Editing a minibinder against a P-II family nitrogen regulator

The target is a P-II family nitrogen regulator from an Acidobacteriota bacterium.

Target sequence: MRYLLAFIPPNRLDPLVEELADHHVHGLSVSEVRGFGQEHDPAHPEHRDHPGIDLVRKLRVEIVCSDDEVEDILGSFYKAVHTGRAGDGKVFVLHVLDALRLKTGERGRGALGSRLPPM

Starting binder, the first reference: MRWLTEAEVRRVVEEVASGRVRVTISTDEDGDVDEAQVEFPGARDPDALFDETQDRLRALAAQ

Structure prediction before any mutation:
């Protein structure tokens, strides 16, 4: 079982949800945050001055899925969100060590609704 | 402007916060912040906290 933590531009949520329609995710939540990117490329120092710091609206997307769905879901993120420009965002993939279903007391894979915060 | 480190960004956000804060940071190969996201859960005036955070981060980057 995996926990996916993503930060994406708000206008990419609807395309992402459309791409995810065929997947069996066990937890999906969306919240607003503010963020900035420096996106420094030390391999090409000639390309960019500092982009400045603006705390702009982003969406935090949290998904729980099975281990065998991760690659398809990452593909859906890339397809829905990628532009190749600064500000595209990032997806983190975390291993879920355990879960507790508060309705039933079920543990592990039998439990849905528990989330582990990202590190 | 200079590139800010993870420690600099975390310190600013924690100093601005009067309550709960959630910060997620990724870094590049040199340890500079690649992306940072901030929220102030339950804050009465989160826009004021974001504005102060932005001002302080800009000031650090200008040194």
């Amino acid at each position: 079982m995996r926990y996916l933590l993503a930060f994406i531009p708000p206008n990419r949520l609807d395309p992402l949800v459309e791409e995810l329609a065929d997947h069996h995710v066990h937890g999906l939540s969306v919240s607003e945050v503010r963020g900035f990117g420096q996106e420094h490329d030390p391999a090409h120092p000639e390309h960019r001055d500092h982009p400045g710091i603006d705390l702009v609206r982003k969406l935090r997307v949290e998904i729980v899925c099975s281990d065998d769905e991760v690659e398809d879901i990452l593909g859906s993120f890339y397809k829905a969100v990628h532009t190749g420009r600064a500000g595209d965002g990032k997806v983190f993939v975390l291993h879920v060590l355990d879960a507790l279903r508060l309705k039933t007391g079920e543990r592990g894979r039998g439990a849905l609704g528990s989330r582990l915060p990202p590190m | 402007m200079r590139w800010l480190t993870e420690a600099e960004v975390r310190r600013v956000v924690e100093e601005v916060a009067s309550g709960r804060v959630r910060v997620t940071i990724s870094t590049d190969e040199d340890g500079d912040v690649d992306e940072a996201q901030v929220e102030f859960p339950g804050a009465r005036d989160p826009d004021a906290l974001f504005d102060e955070t932005q001002d302080r981060l800009r000031a650090l980057a200008a040194q």

All structures and binding effects here are computed rather than measured.

Should E35→D, in the binder's second strand, be a priority to make? No, predicted binding falls. The shorter acid trades a contact with target G89 for a salt bridge to target K90, but stays near the negative charge of target E39. Binder Q37 also loses touch with target V33, which may help offset the new bridge.

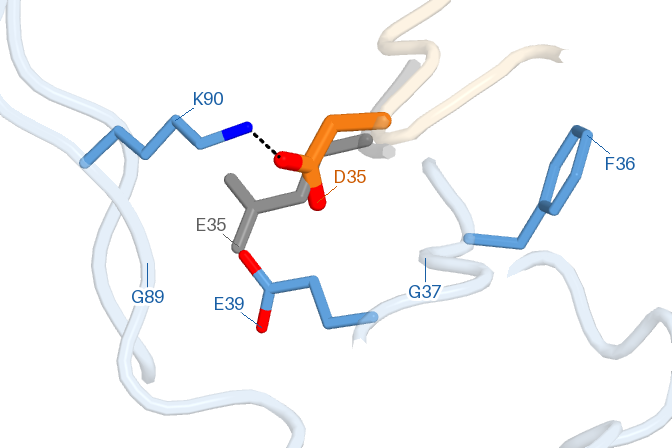
E35→D near target E39, G89 and K90, with the old side chain gray, the new one orange and target residues blue. Each close-up shows one of several predicted models, with close polar atoms joined by dashes; the discussion ignores those that don't recur across predictions.

Is any binding penalty expected from A36→S? Yes, there is a predicted penalty. Both residues pair their backbone with target F36 and rest against it. Since the strand pairing survives, the likely cost is a polar hydroxyl beside an aromatic ring.

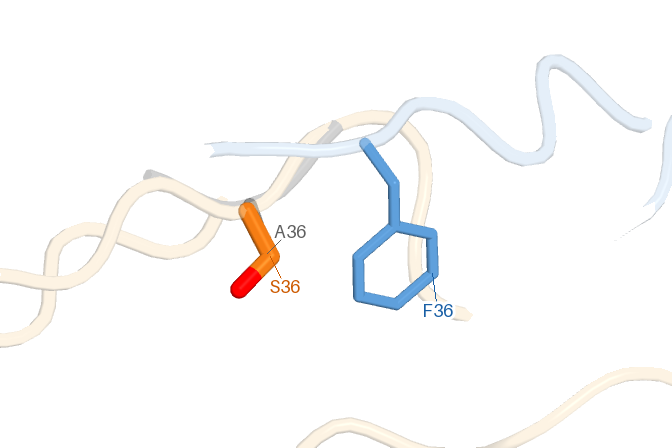
A36→S beside target F36.

Is the variant with E35→K, T53→D and A61→Q modelled as a stronger binder than the reference, or a weaker one? Far weaker, with no reliable bound arrangement. Lysine may repel target K90, and aspartate puts a charge where the binder's second helix meets target L55. Binder A61 only grazed target I53. No single edit can be blamed.

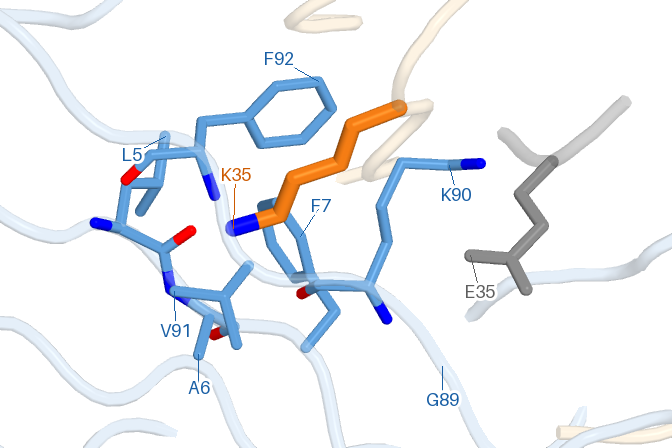
E35→K laid onto the earlier design's pose, near target F7, K90 and F92.

Does Q54→R, in the second helix, raise, lower or preserve predicted binding? It lowers it. Glutamine lies against target L55 and hydrogen-bonds to its backbone. Arginine keeps the contact but loses the bond, and binder L4 parts from target I53, suggesting a poorer fit along this target loop.

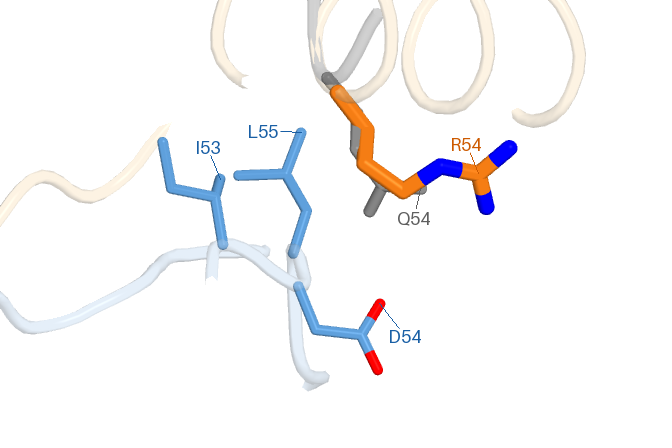
Q54→R beside target I53, D54 and L55.

Does Q54→K deserve priority? No, modelled binding falls. Lysine loses the same hydrogen bond and only brushes target I53, D54 and L55. A positive charge near the acidic target D54 apparently cannot replace glutamine's fit.

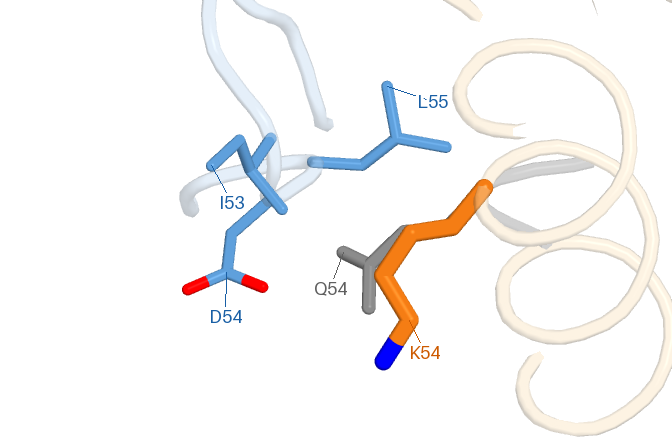
Q54→K beside target I53, D54 and L55.

Does L57→F carry a predicted binding penalty? Yes, a large one. In the reference, this second-helix leucine nestles against target F36 and I53. The variant cannot be placed with confidence, so crowding by the rigid ring is only an inference.

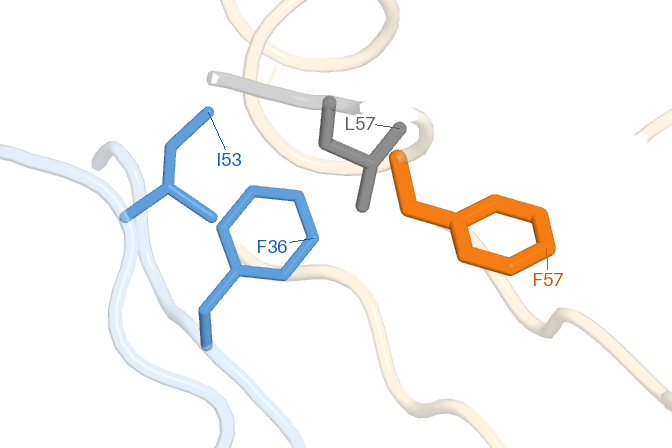
L57→F laid onto the earlier design's pose, beside target F36 and I53.

Do L4→N, E35→Q and L57→F together predict a stronger binder or a weaker one? A far weaker one, again without a dependable pose. L57→F could account for this alone. Any cost of making binder L4 polar beside target I53, or of neutralizing binder E35, is hidden.

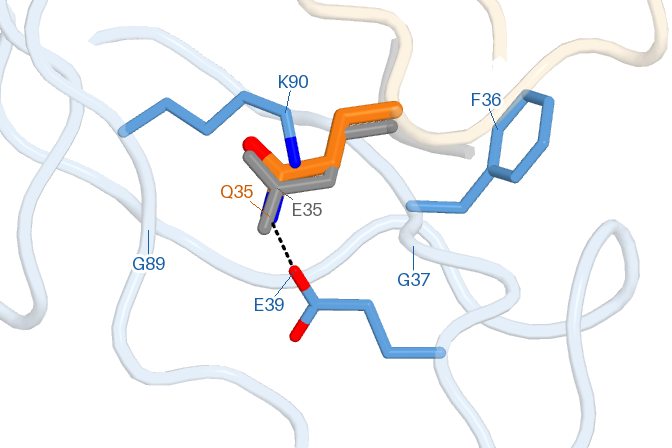
E35→Q near target E39, G89 and K90.

Is Q37→W expected to raise, lower or preserve binding? It raises predicted binding, and this variant becomes the reference. From the second strand, glutamine touched target F7 and V33. Tryptophan keeps both and reaches target G35, K58, K90 and F92. Its broad ring probably buries more of the target's sheet, where aromatic rings and lysine stems offer nonpolar surface.

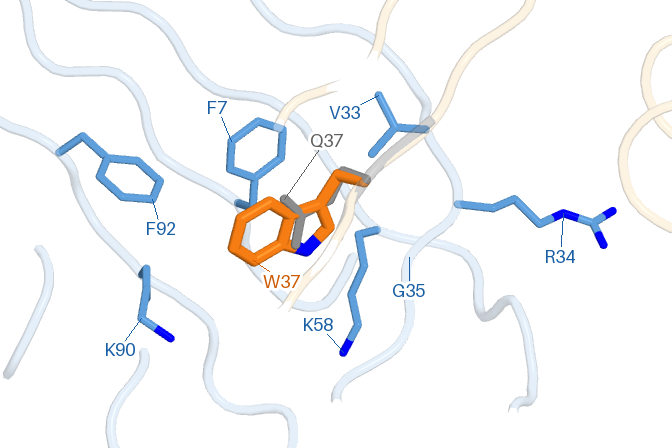
Q37→W among target F7, V33, G35, K58, K90 and F92.

Should the variant with W3→F, S26→T and E35→D be prioritized? There is no particular reason to, as predicted binding is about the same. Phenylalanine keeps the tryptophan's partners, target Q38, E39, H40 and H50, while threonine shifts from target K90 to F92. Binder D35 retains a salt bridge to target K90, but binder D34 loses its own. The reference stands.

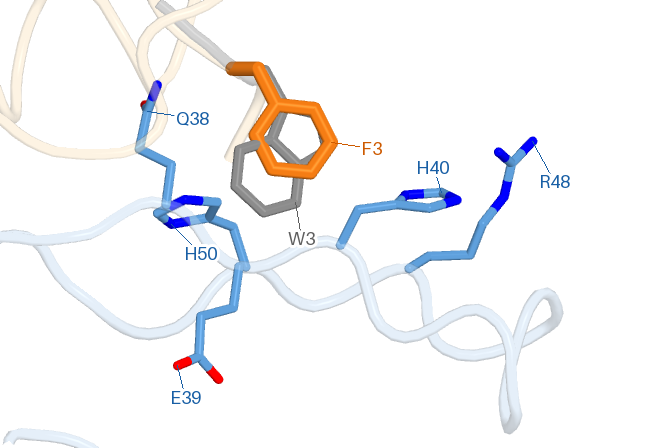
W3→F near target Q38, E39, H40 and H50.

Any modelled penalty from L57→W? Yes, a large one. Tryptophan keeps target F36 and I53 and adds L55, but binder T53 loses its contact with that leucine. As with phenylalanine, bulk may disturb how the helix sits.

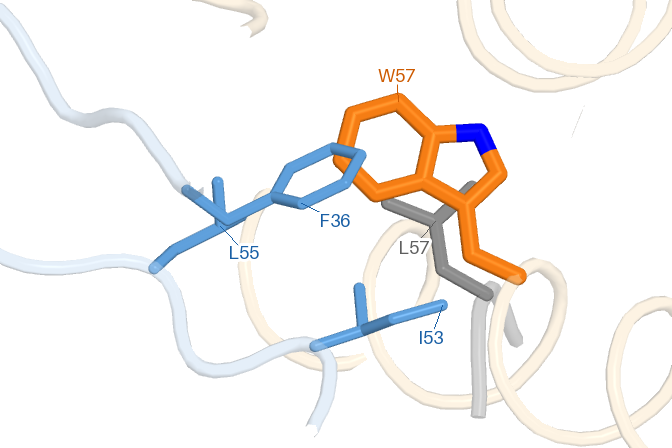
L57→W beside target F36, I53 and L55.

Which better describes Q54→N, stronger or weaker predicted binding? Far weaker. Asparagine still hydrogen-bonds to the backbone of target L55, so that bond alone is insufficient. Binder L57 loses target F36 and binder L4 loses target I53, hinting that the shorter amide reaches its partner at the expense of nearby packing.

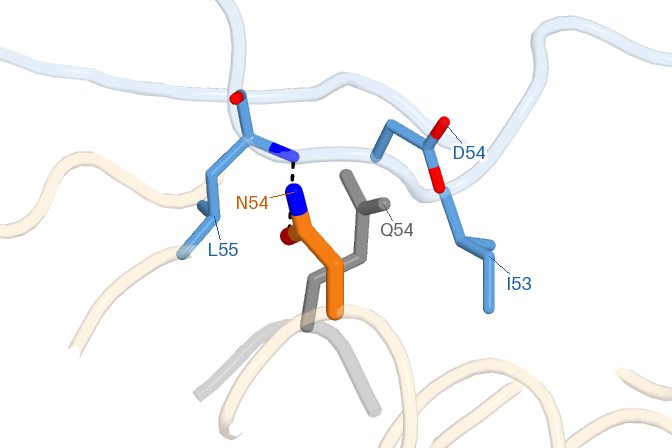
Q54→N beside target I53, D54 and L55.

Does L4→V raise, lower or preserve computed binding? It roughly preserves it and is not carried forward. In the binder's opening loop, valine keeps the backbone hydrogen bond to target Q38 and the contact with I53, and also touches target F36. A smaller hydrophobic residue seems adequate.

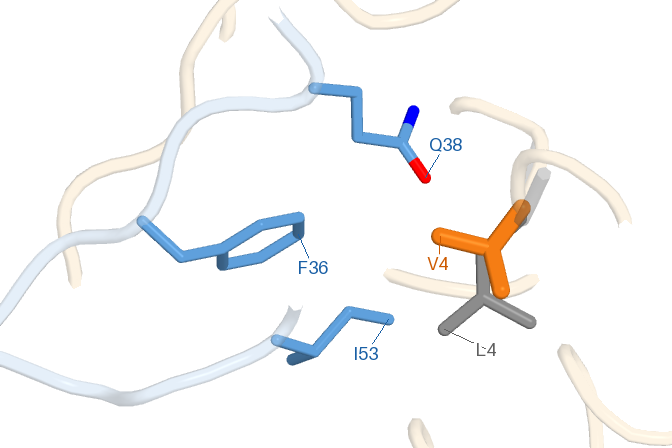
L4→V near target F36, Q38 and I53.

Is A36→K worth prioritizing? No, predicted binding falls sharply, and no trustworthy complex emerges. Alanine sat against target F36. Together with the serine result, this suggests that the ring is a poor neighbour for polar or charged groups here.

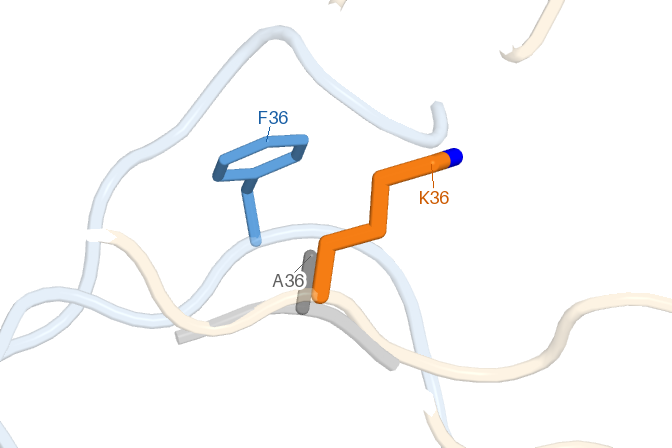
A36→K beside target F36.

Is a penalty predicted for W3→P? None, and no bonus either, so the reference stays. Proline keeps target H50 but gives up Q38, E39 and H40, while binder R2 gains a backbone hydrogen bond to target Q38. The large ring appears dispensable in this loop.

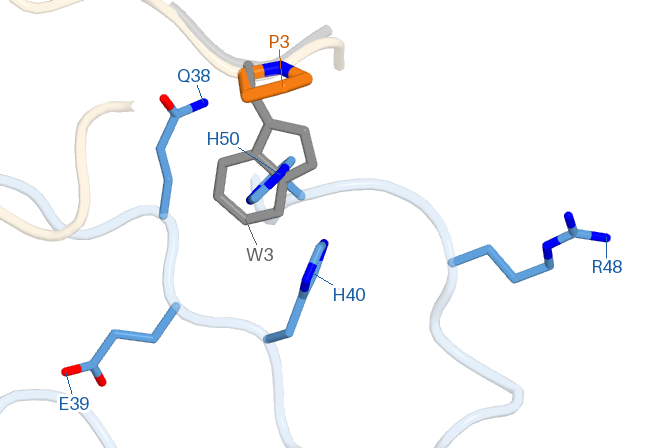
W3→P near target Q38, E39, H40 and H50.

With E35→D, A36→L and F50→Y, is the binder predicted to be stronger or weaker? Stronger, and all three edits enter the reference. Aspartate leaves the like-charged target E39, keeps the bridge to K90 and touches target F92. Leucine maintains the pairing with target F36 and offers it more nonpolar surface. Tyrosine, in the second helix, holds target R34 but releases L55. The credit cannot be divided, and E35→D alone was unfavorable in the starting design.

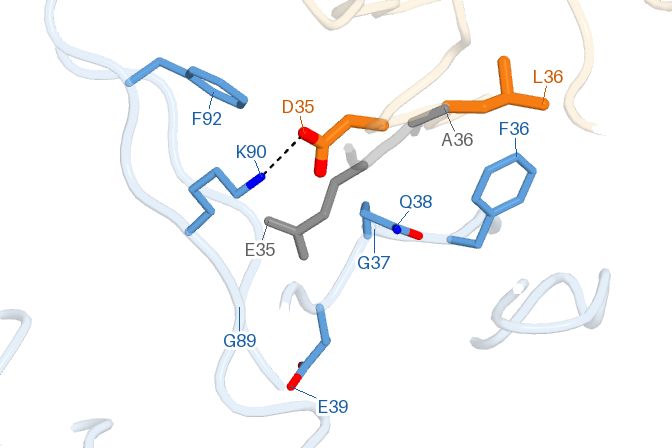
E35→D and A36→L near target F36, E39, K90 and F92.

Does P41→I raise, lower or preserve modelled binding? It raises it, giving a new reference. Neither residue, in the loop after the second strand, touches the target consistently. Binder R22 gains a hydrogen bond to target Y3, so the effect may be indirect, but the local contacts do not explain it.

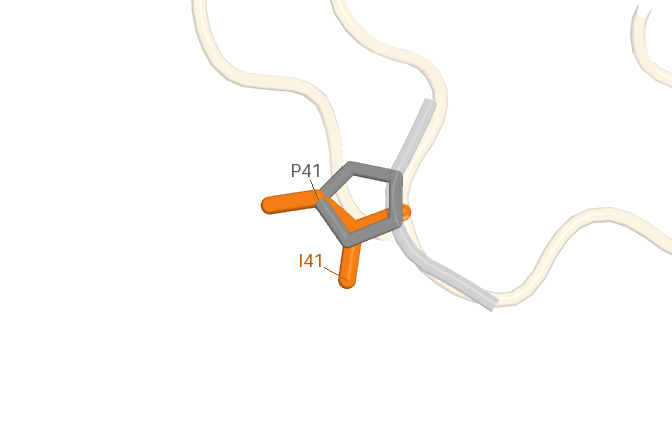
P41→I, with no target residue close enough to draw.

Should T24→M, T53→F and Q54→Y be prioritized as a set? No, predicted binding drops steeply and the binder's placement becomes uncertain. Binder T24, in the first strand, touched target F7, while binder T53 and Q54 met target L55. All three grow, so crowding is plausible, as is loss of the glutamine's hydrogen bond.

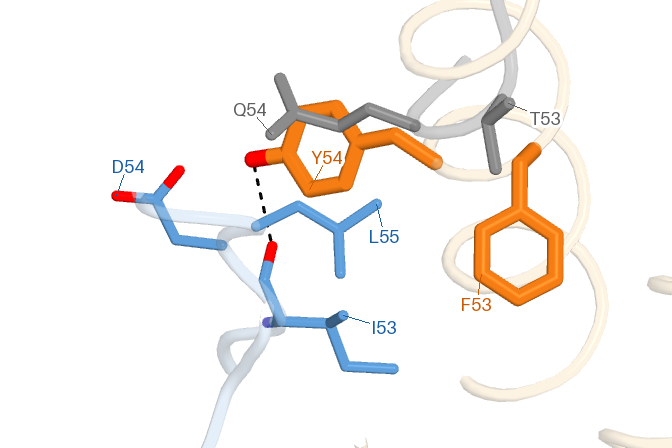
Q54→Y and T53→F near target I53, D54 and L55.

Do R22→F, L57→Y and R58→N bring a predicted penalty? Yes, they do. Phenylalanine removes a like-charge pairing with target R60 but forfeits the hydrogen bond to target Y3 and a salt bridge to target E62. Tyrosine touches target F36 and I53, and asparagine keeps a hydrogen bond to the I53 backbone. The lost polar links or another ring at binder position 57 could be responsible.

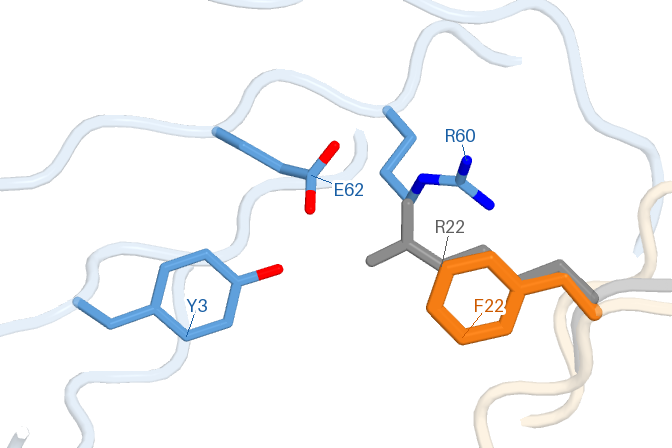
R22→F near target Y3, R60 and E62.

Is the variant with V38→L, L57→V and R58→H expected to bind more strongly or more weakly? Far more weakly. Leucine keeps the backbone pairing with target R34, and valine still meets target I53. Histidine swaps arginine's bond to the I53 backbone for one to target D54. That swap or the smaller valine may loosen the helix's hold, though neither is tested alone.

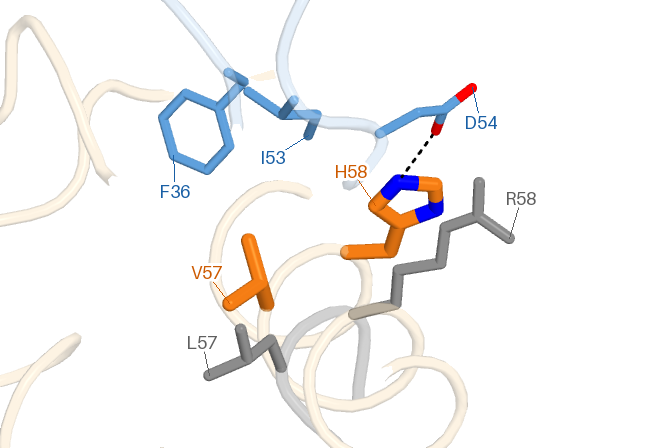
R58→H and L57→V near target F36, I53 and D54.

The best design overall carries E35→D, A36→L, Q37→W, P41→I and F50→Y. It is predicted to bind far better than the start, with a confidently modelled interface.

Final sequence: MRWLTEAEVRRVVEEVASGRVRVTISTDEDGDVDDLWVEFIGARDPDALYDETQDRLRALAAQ

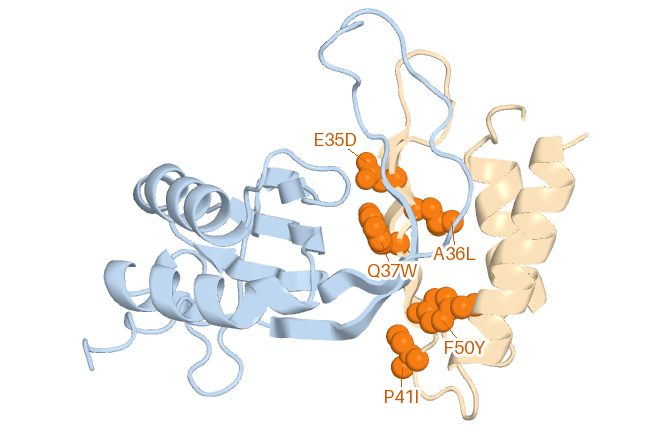
The final complex, with the target pale blue, the binder pale orange and side chains that differ from the start as orange spheres.

The predictions favor a binder strand whose positions 34, 36 and 38 pair with the backbone of target Q38, F36 and R34. On it, they favor tryptophan at 37 to cover the sheet around target F7 and V33, and a nonpolar residue at 36 against target F36. Binder acids at 35, 39 and 47 meet target K90, R60 and R34, and binder R22 reaches target Y3 and E62, though the separate worth of these links is unknown. Isoleucine at binder position 41 helps for unclear reasons, while positions 3 and 4 tolerate some change.

Along target I53 to L55, the predictions favor keeping binder Q54 and L57 and, less certainly, T53 and R58. They argue against aromatic rings at binder position 57, basic residues or a shorter amide at 54, and polar or charged side chains at 36.